Researcher: The target is an XRE family transcriptional regulator from Comamonadaceae.

Target sequence: MDNLKTRILGMKTEERDQLASSAGTTRGLLNQIAFGGKQIELGLADCFVALLPGLTLDGIPLTERARRQAKVRASAKRRRPAVAEAEQGV

Starting nanobody, numbered sequentially along the chain: QVQLQESGGGLVQAGGSLRLSCAVSGSISSMVKLDWYRQAPGKQRELVASLMVDFPPYYADSVKGRFTITRDNAKNTVYLQMNSLKPEDTAVYYCHALRPDRYRQGEFISYWGQGTQVTVSS

Folding the sequences together gives this model.
């Protein structure tokens, strides 16, 4: 299955730039993930899961803290859907 | 406020075509991701097609080559062209948009339409 590193490696420059912008991070960080073995925290991981179809946390290089946080979150309760019916408007 | 309104659903024979529209009351260009989901009776909602700026469109394997997602920025509308429809495409189709939260970096606001029924008969 695809993982975040493989997905980034397959992206063109403009796709990487758009991903970084959308996730509130930098192309430099994406390069560190793809080439440098960078692990990321749960907040940024959740952004990538929201943005990239088919990606799950299992495919993301998480820090040890993020792995523990994800386990606690999963065992406490099933996550509520991230796409609950939103209010119509801002 | 942002509202999403789907239209274009209905009853169609297998092999036929439908075009779904989703009108966005806000600016469509402020969305980082525009999606179509569907939900068949007794099943979980599934992602069908997705647009993100500078990415090629994404399609679920079950619809690749038959469905096309497009956007019209001037009309603030996203479309789903559905060709070669099959009975298994029968579902409620939902428009979805993801916008960056203006005040909380790295978070998103999710907007959903009400859904439009698509029924494909044999």
């Amino acid at each position: 299955m695809d993982n975040l590193k493989t997905r980034i490696l397959g992206m063109k420059t403009e796709e990487r730039d758009q991903l970084a912008s959308s996730a509130g991070t930098t192309r430099g960080l994406l390069n560190q993930i793809a080439f440098g073995g960078k692990q990321i925290e749960l907040g940024l991981a959740d952004c990538f899961v929201a943005l990239l179809p088919g990606l799950t946390l299992d495919g993301i290089p998480l820090t040890e803290r993020a792995r523990r946080q994800a386990k606690v979150r999963a065992s406490a309760k099933r996550r509520r859907p991230a796409v609950a019916e939103a209010e119509q408007g801002v | 406020q942002v509202q999403l309104q789907e239209s274009g659903g209905g009853l169609v024979q297998a092999g036929g075509s439908l075009r779904l529209s989703c009108a966005v009351s806000g600016s469509i260009s402020s969305m980082v991701k525009l999606d179509w989901y569907r939900q068949a009776p007794g099943k979980q909602r599934e992602l069908v097609a997705s647009l993100m700026v500078d990415f090629p469109p994404y399609y679920a394997d079950s619809v690749k080559g038959r469905f096309t997602i497009t956007r019209d920025n001037a009309k603030n509308t996203v479309y789903l062209q559905m060709n070669s429809l099959k009975p298994e495409d029968t579902a409620v189709y939902y428009c979805h948009a993801l916008r960056p939260d203006r005040y909380r970096q790295g978070e998103f606001i999710s907007y959903w339409g009400q859904g439009t029924q698509v029924t494909v008969s044999s």

Modeller: Every structure and outcome here is a prediction, with no experiment behind it.

Researcher: The first trial pairs F55->R with Y58->F, both in the binder's CDR2. How does it fare?

Modeller: It ranks far worse than the starting design, which remains the parent sequence. Originally, F55 rests against target M11, E15, Q18 and L19, and Y58 against target P53. The variant cannot be placed reliably. Arginine may suit that partly greasy patch poorly, but the two swaps can't be separated.

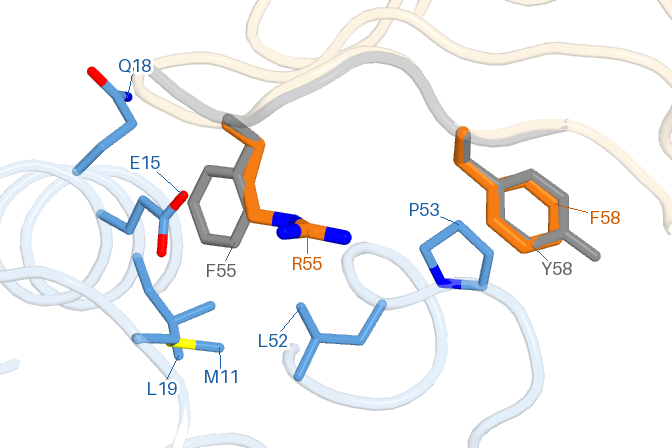
F55->R and Y58->F laid onto the earlier pose near target M11, L19 and P53, with old side chains gray, new ones orange and target residues blue. In every panel, a dashed line is a polar contact in that particular model; only those that persist from model to model count as bonds in the text.

Researcher: What about G106->H, in CDR3?

Modeller: It outperforms the parent sequence in silico and is carried forward. Glycine only grazes target A23 and C47. Histidine hydrogen-bonds to the A23 backbone and lies against target G43, L44 and C47. Its polar ring probably fills space that glycine leaves empty.

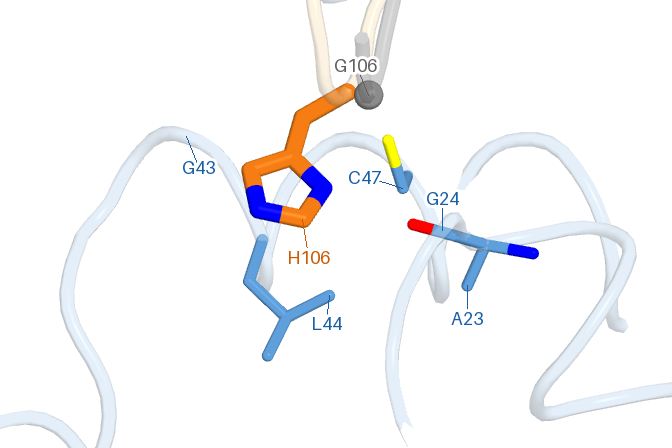
G106->H beside target A23, G43, L44 and C47.

Researcher: And F55->Y?

Modeller: That is predicted to diminish binding sharply. Phenylalanine touches target M11, E15 and Q18, while the tyrosine variant has no dependable pose. The only addition is a hydroxyl, so the site may lack either room or a hydrogen-bond partner for it.

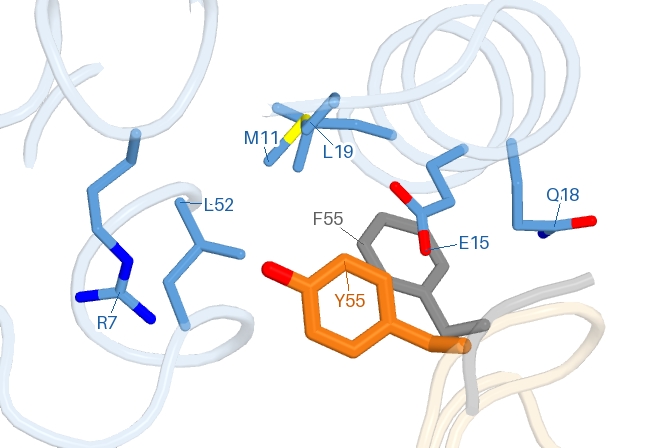
F55->Y among target M11, E15, Q18 and L19.

Researcher: Next come H106->D and I109->V together, in CDR3.

Modeller: The pair ranks far worse. In the parent sequence, H106 bonds to the target's A23 backbone and I109 touches target A86; the variant's placement is uncertain. Aspartate replaces a ring with a negative charge and valine shortens a hydrophobic side chain, so either could be responsible.

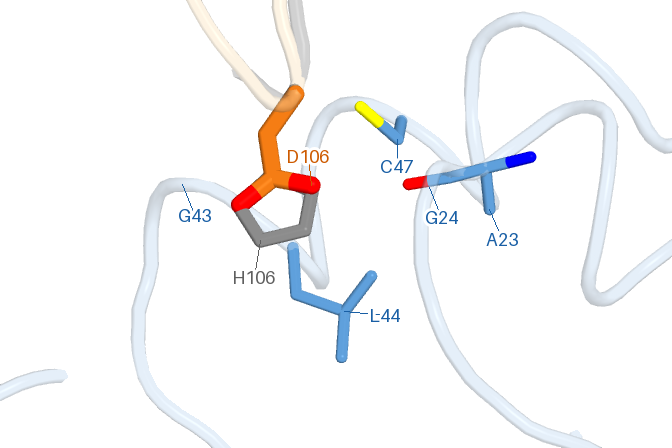
H106->D laid onto the earlier pose near target A23, L44 and C47.

Researcher: How does F108->L do, in the same loop?

Modeller: It is predicted to boost binding, and joins the parent sequence. Phenylalanine reaches target S22, C47, A50, L51 and V83, with backbone hydrogen bonds to A82 and A84. Leucine keeps only C47 and L51. Binder H106 also loses target C47 and framework W112 loses its bond to target E85, while binder M52 gains target L19. The smaller side chain may let CDR2 settle better, though the contacts alone don't explain the gain.

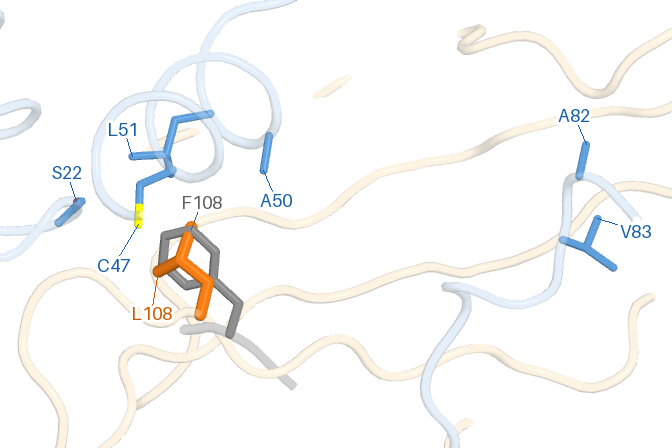
F108->L beside target S22, C47, A50 and L51.

Researcher: What happens with M52->S, in CDR2?

Modeller: It underperforms in silico. Methionine spans target Q18, L19 and L51, whereas serine just brushes L51. Binder K33 picks up target P53, but that apparently can't replace a long, nonpolar side chain covering the target's leucines.

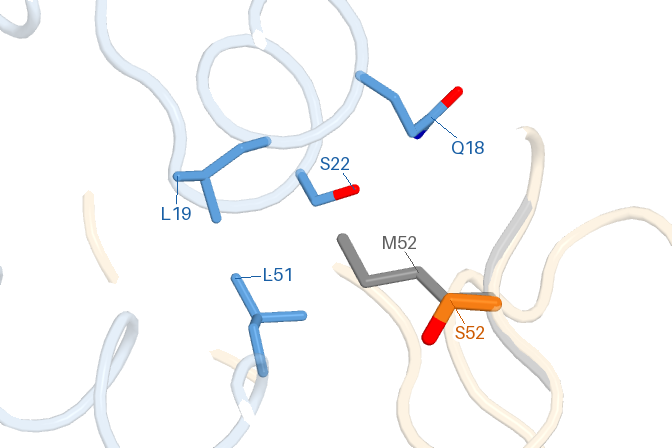
M52->S near target Q18, L19 and L51.

Researcher: Does F55->Y behave differently now that the binder carries L108?

Modeller: No, it again ranks far worse. No trustworthy arrangement replaces phenylalanine's fit against target M11, E15 and Q18. Seeing this in both backgrounds suggests that the hydroxyl is a local problem.

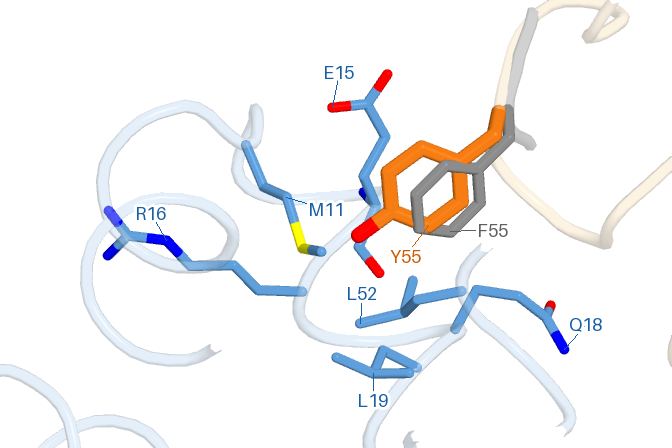
F55->Y laid onto the earlier pose near target M11, E15 and Q18.

Researcher: Then F55->H combined with L108->V?

Modeller: Predicted binding is greatly diminished. The variant has no reliable pose, so its contacts are unknown. Histidine is more polar than the phenylalanine beside target M11, and valine has less reach than the leucine beside target C47 and L51. Either or both could matter.

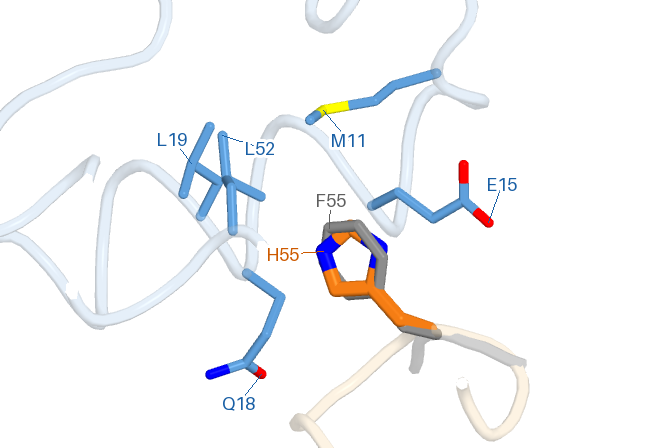
F55->H laid onto the earlier pose near target M11, E15 and Q18.

Researcher: What does F55->L do alone?

Modeller: It underperforms by a wide margin in silico. Leucine retains target E15 and Q18 but loses M11, and neighboring binder D54 loses target E14. Being hydrophobic seems insufficient here: the site appears to favor the reach and flat face of a plain aromatic ring.

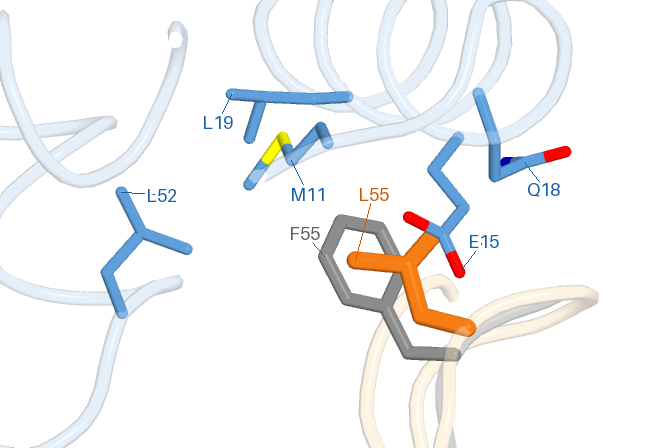
F55->L among target M11, E15 and Q18.

Researcher: And V53->I, also in CDR2?

Modeller: It ranks about level with the parent sequence, so valine stays. Both side chains lean on target Q18, and isoleucine's extra carbon finds no new partner.

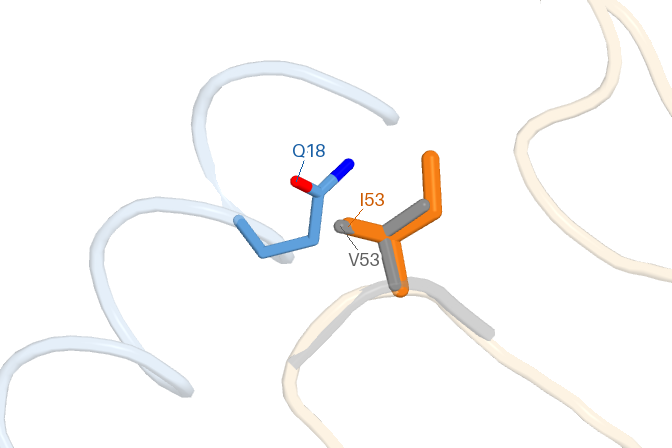
V53->I beside target Q18.

Researcher: Over in CDR1, what comes of K33->I?

Modeller: The design ranks far worse. Lysine lies along target L51, and with isoleucine the complex can't be modelled with confidence. Lysine offers a flexible hydrocarbon stem with a charged tip that can reach water. A stiffer, branched residue may fit badly, even beside a leucine.

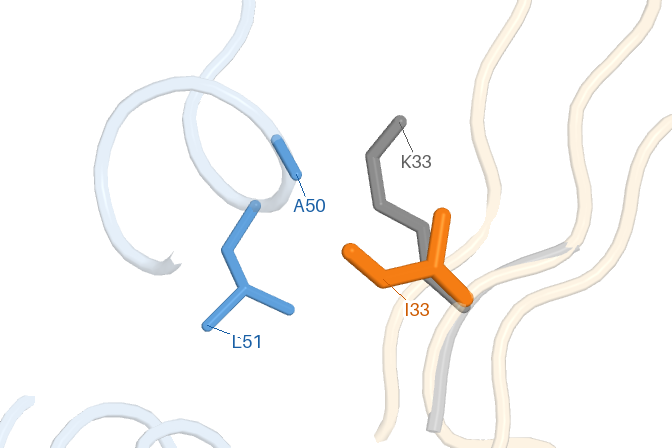
K33->I laid onto the earlier pose near target A50 and L51.

Researcher: How about F55->N with L108->I?

Modeller: Together they underperform heavily in silico, and no credible pose emerges. Asparagine removes the ring that meets target M11, E15 and Q18, while isoleucine shifts the branch point of the side chain facing target C47 and L51. Given the other swaps at binder position 55, asparagine is a suspect, but isoleucine is never tested alone.

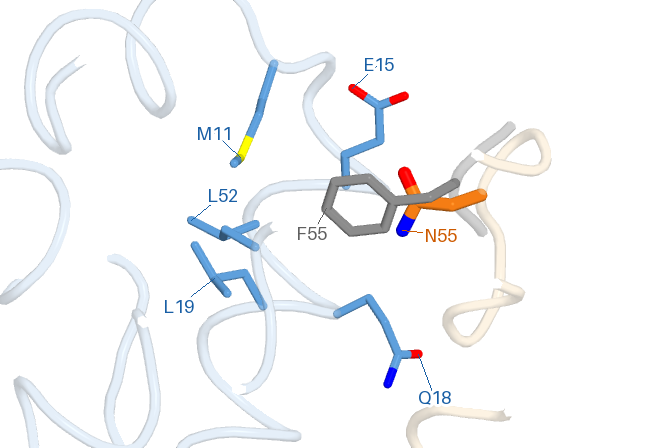
F55->N laid onto the earlier pose near target M11, E15 and Q18.

Researcher: Now Q105->R and E107->A, on either side of binder H106.

Modeller: This pair ranks better and both enter the parent sequence. Q105 hydrogen-bonds to the target's G24 backbone, whereas arginine only skims G24. Binder position 107 hardly reaches target C47 before or after. However, H106 moves its backbone bond from target A23 to G24 and nestles against G24, and binder W112 regains its bond to target E85. The benefit may be indirect, through loop positioning or a more positive charge, and neither swap can be credited alone.

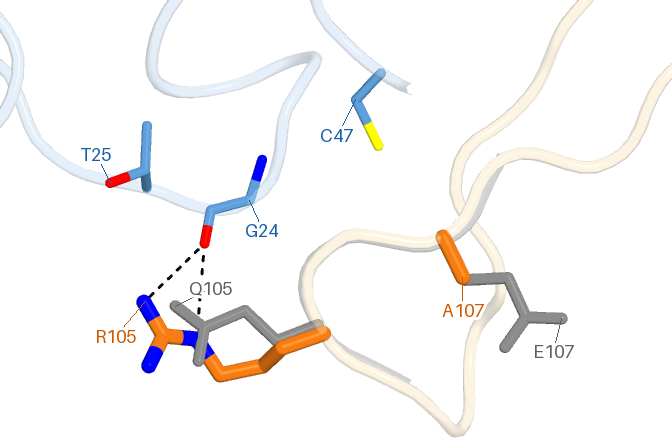
Q105->R and E107->A near target G24, T25 and C47.

Researcher: What does P100->R do, earlier in CDR3?

Modeller: Predicted binding is essentially unchanged, so proline is kept. Proline is only just in reach of target S22; arginine sits against it and bonds to the target's S21 backbone. Binder H106 gains a bond to target A23 but loses its snug contact with G24. Binder M52 loses target Q18, and binder W112 its bond to target E85. The gains and losses plausibly cancel.

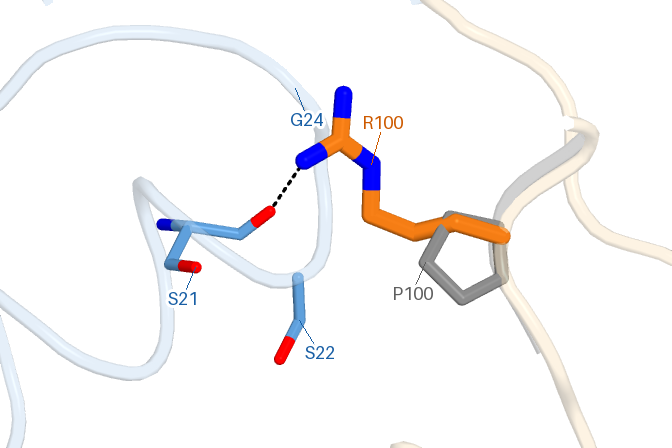
P100->R beside target S21, S22 and G24.

Researcher: Suppose L108->F restores the original residue?

Modeller: It ranks worse. Phenylalanine adds target S22 and A50 to leucine's C47 and L51, and recovers the backbone bonds to target A82 and A84. Binder H106 regains target C47 and shifts its bond from G24 to A23, while binder M52 loses target Q18 and L19. In both comparisons, leucine goes with M52 touching L19, which suggests the larger ring gains local contact at CDR2's expense.

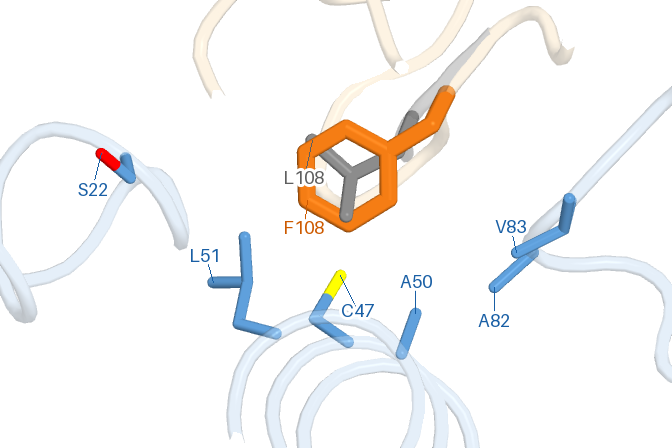
L108->F beside target S22, C47, A50 and L51.

Researcher: And L108->Q?

Modeller: It is predicted to diminish binding severely. Glutamine keeps target C47 but loses L51. Binder M52 also loses target Q18, and binder W112 its bond to target E85. Glutamine is close to leucine in size, so its polar amide is the likely mismatch on this hydrophobic surface.

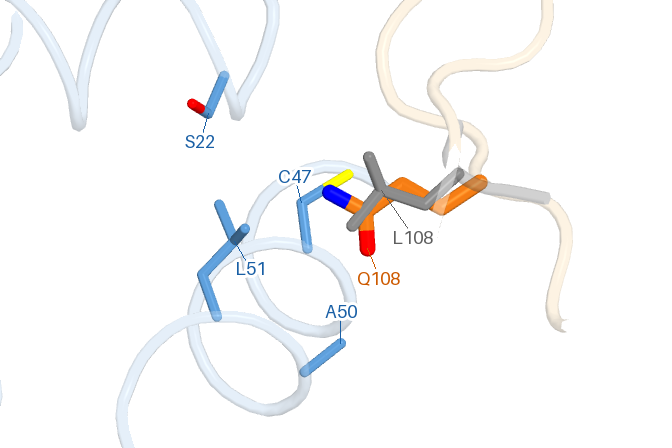
L108->Q near target C47 and L51.

Researcher: What about V32->N in CDR1, together with F55->L?

Modeller: The combination underperforms in silico and is dropped. Asparagine keeps valine's contact with target S22 and adds a hydrogen bond to it. Leucine again loses target M11, and binder D54 again loses target E14. The setback is smaller than with F55->L alone, but the parent sequence has changed since then, so asparagine can't be credited.

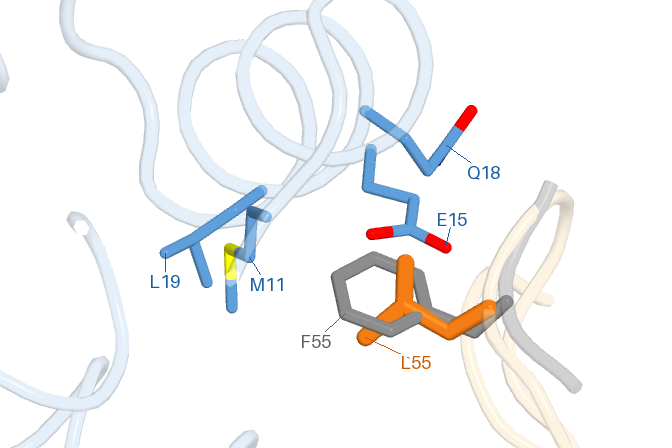
F55->L among target M11, E15, Q18 and L19.

Researcher: Which design comes out best overall?

Modeller: The one carrying Q105->R, G106->H, E107->A and F108->L, all in CDR3. It ranks far better than the start, with a confidently predicted interface.

Final sequence: QVQLQESGGGLVQAGGSLRLSCAVSGSISSMVKLDWYRQAPGKQRELVASLMVDFPPYYADSVKGRFTITRDNAKNTVYLQMNSLKPEDTAVYYCHALRPDRYRRHALISYWGQGTQVTVSS

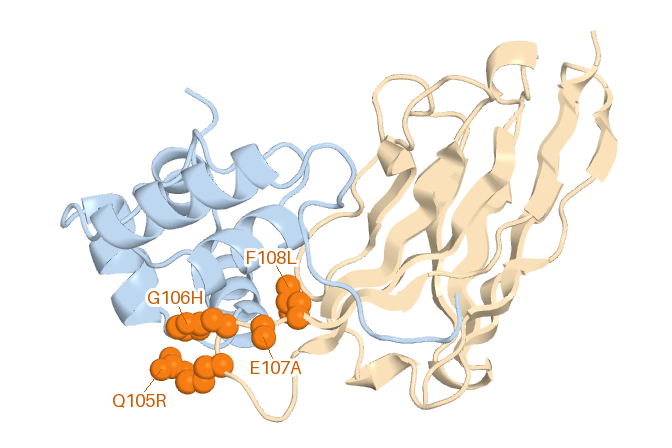
The whole final complex, with the target pale blue, the binder pale orange and side chains that differ from the start as orange spheres.

Researcher: So what does this target want from a binder?

Modeller: The predictions favor nonpolar side chains of the right shape against its helices. In the binder's CDR2, that means F55 against target M11, E15 and Q18, and long, flexible M52 across target Q18, L19 and L51. Position 53 accepts valine or isoleucine. In CDR1, lysine is preferred to isoleucine at position 33, beside target L51.

In CDR3, they favor medium-sized, hydrophobic L108 against target C47 and L51, and H106 lying against target L44 while bonding to the backbone around G24. R105 and A107 are supported only as a pair. Binder residues 109 to 112 meet the target's tail at E85, A86 and Q88, and binder L47 and Y58 meet target P53, though none is tested alone.

The predictions argue against replacing binder F55, even with tyrosine or leucine, against shrinking M52 to serine, and against a polar amide or bulky ring at position 108. An added contact or hydrogen bond need not improve predicted binding when the rest of the interface gives something up.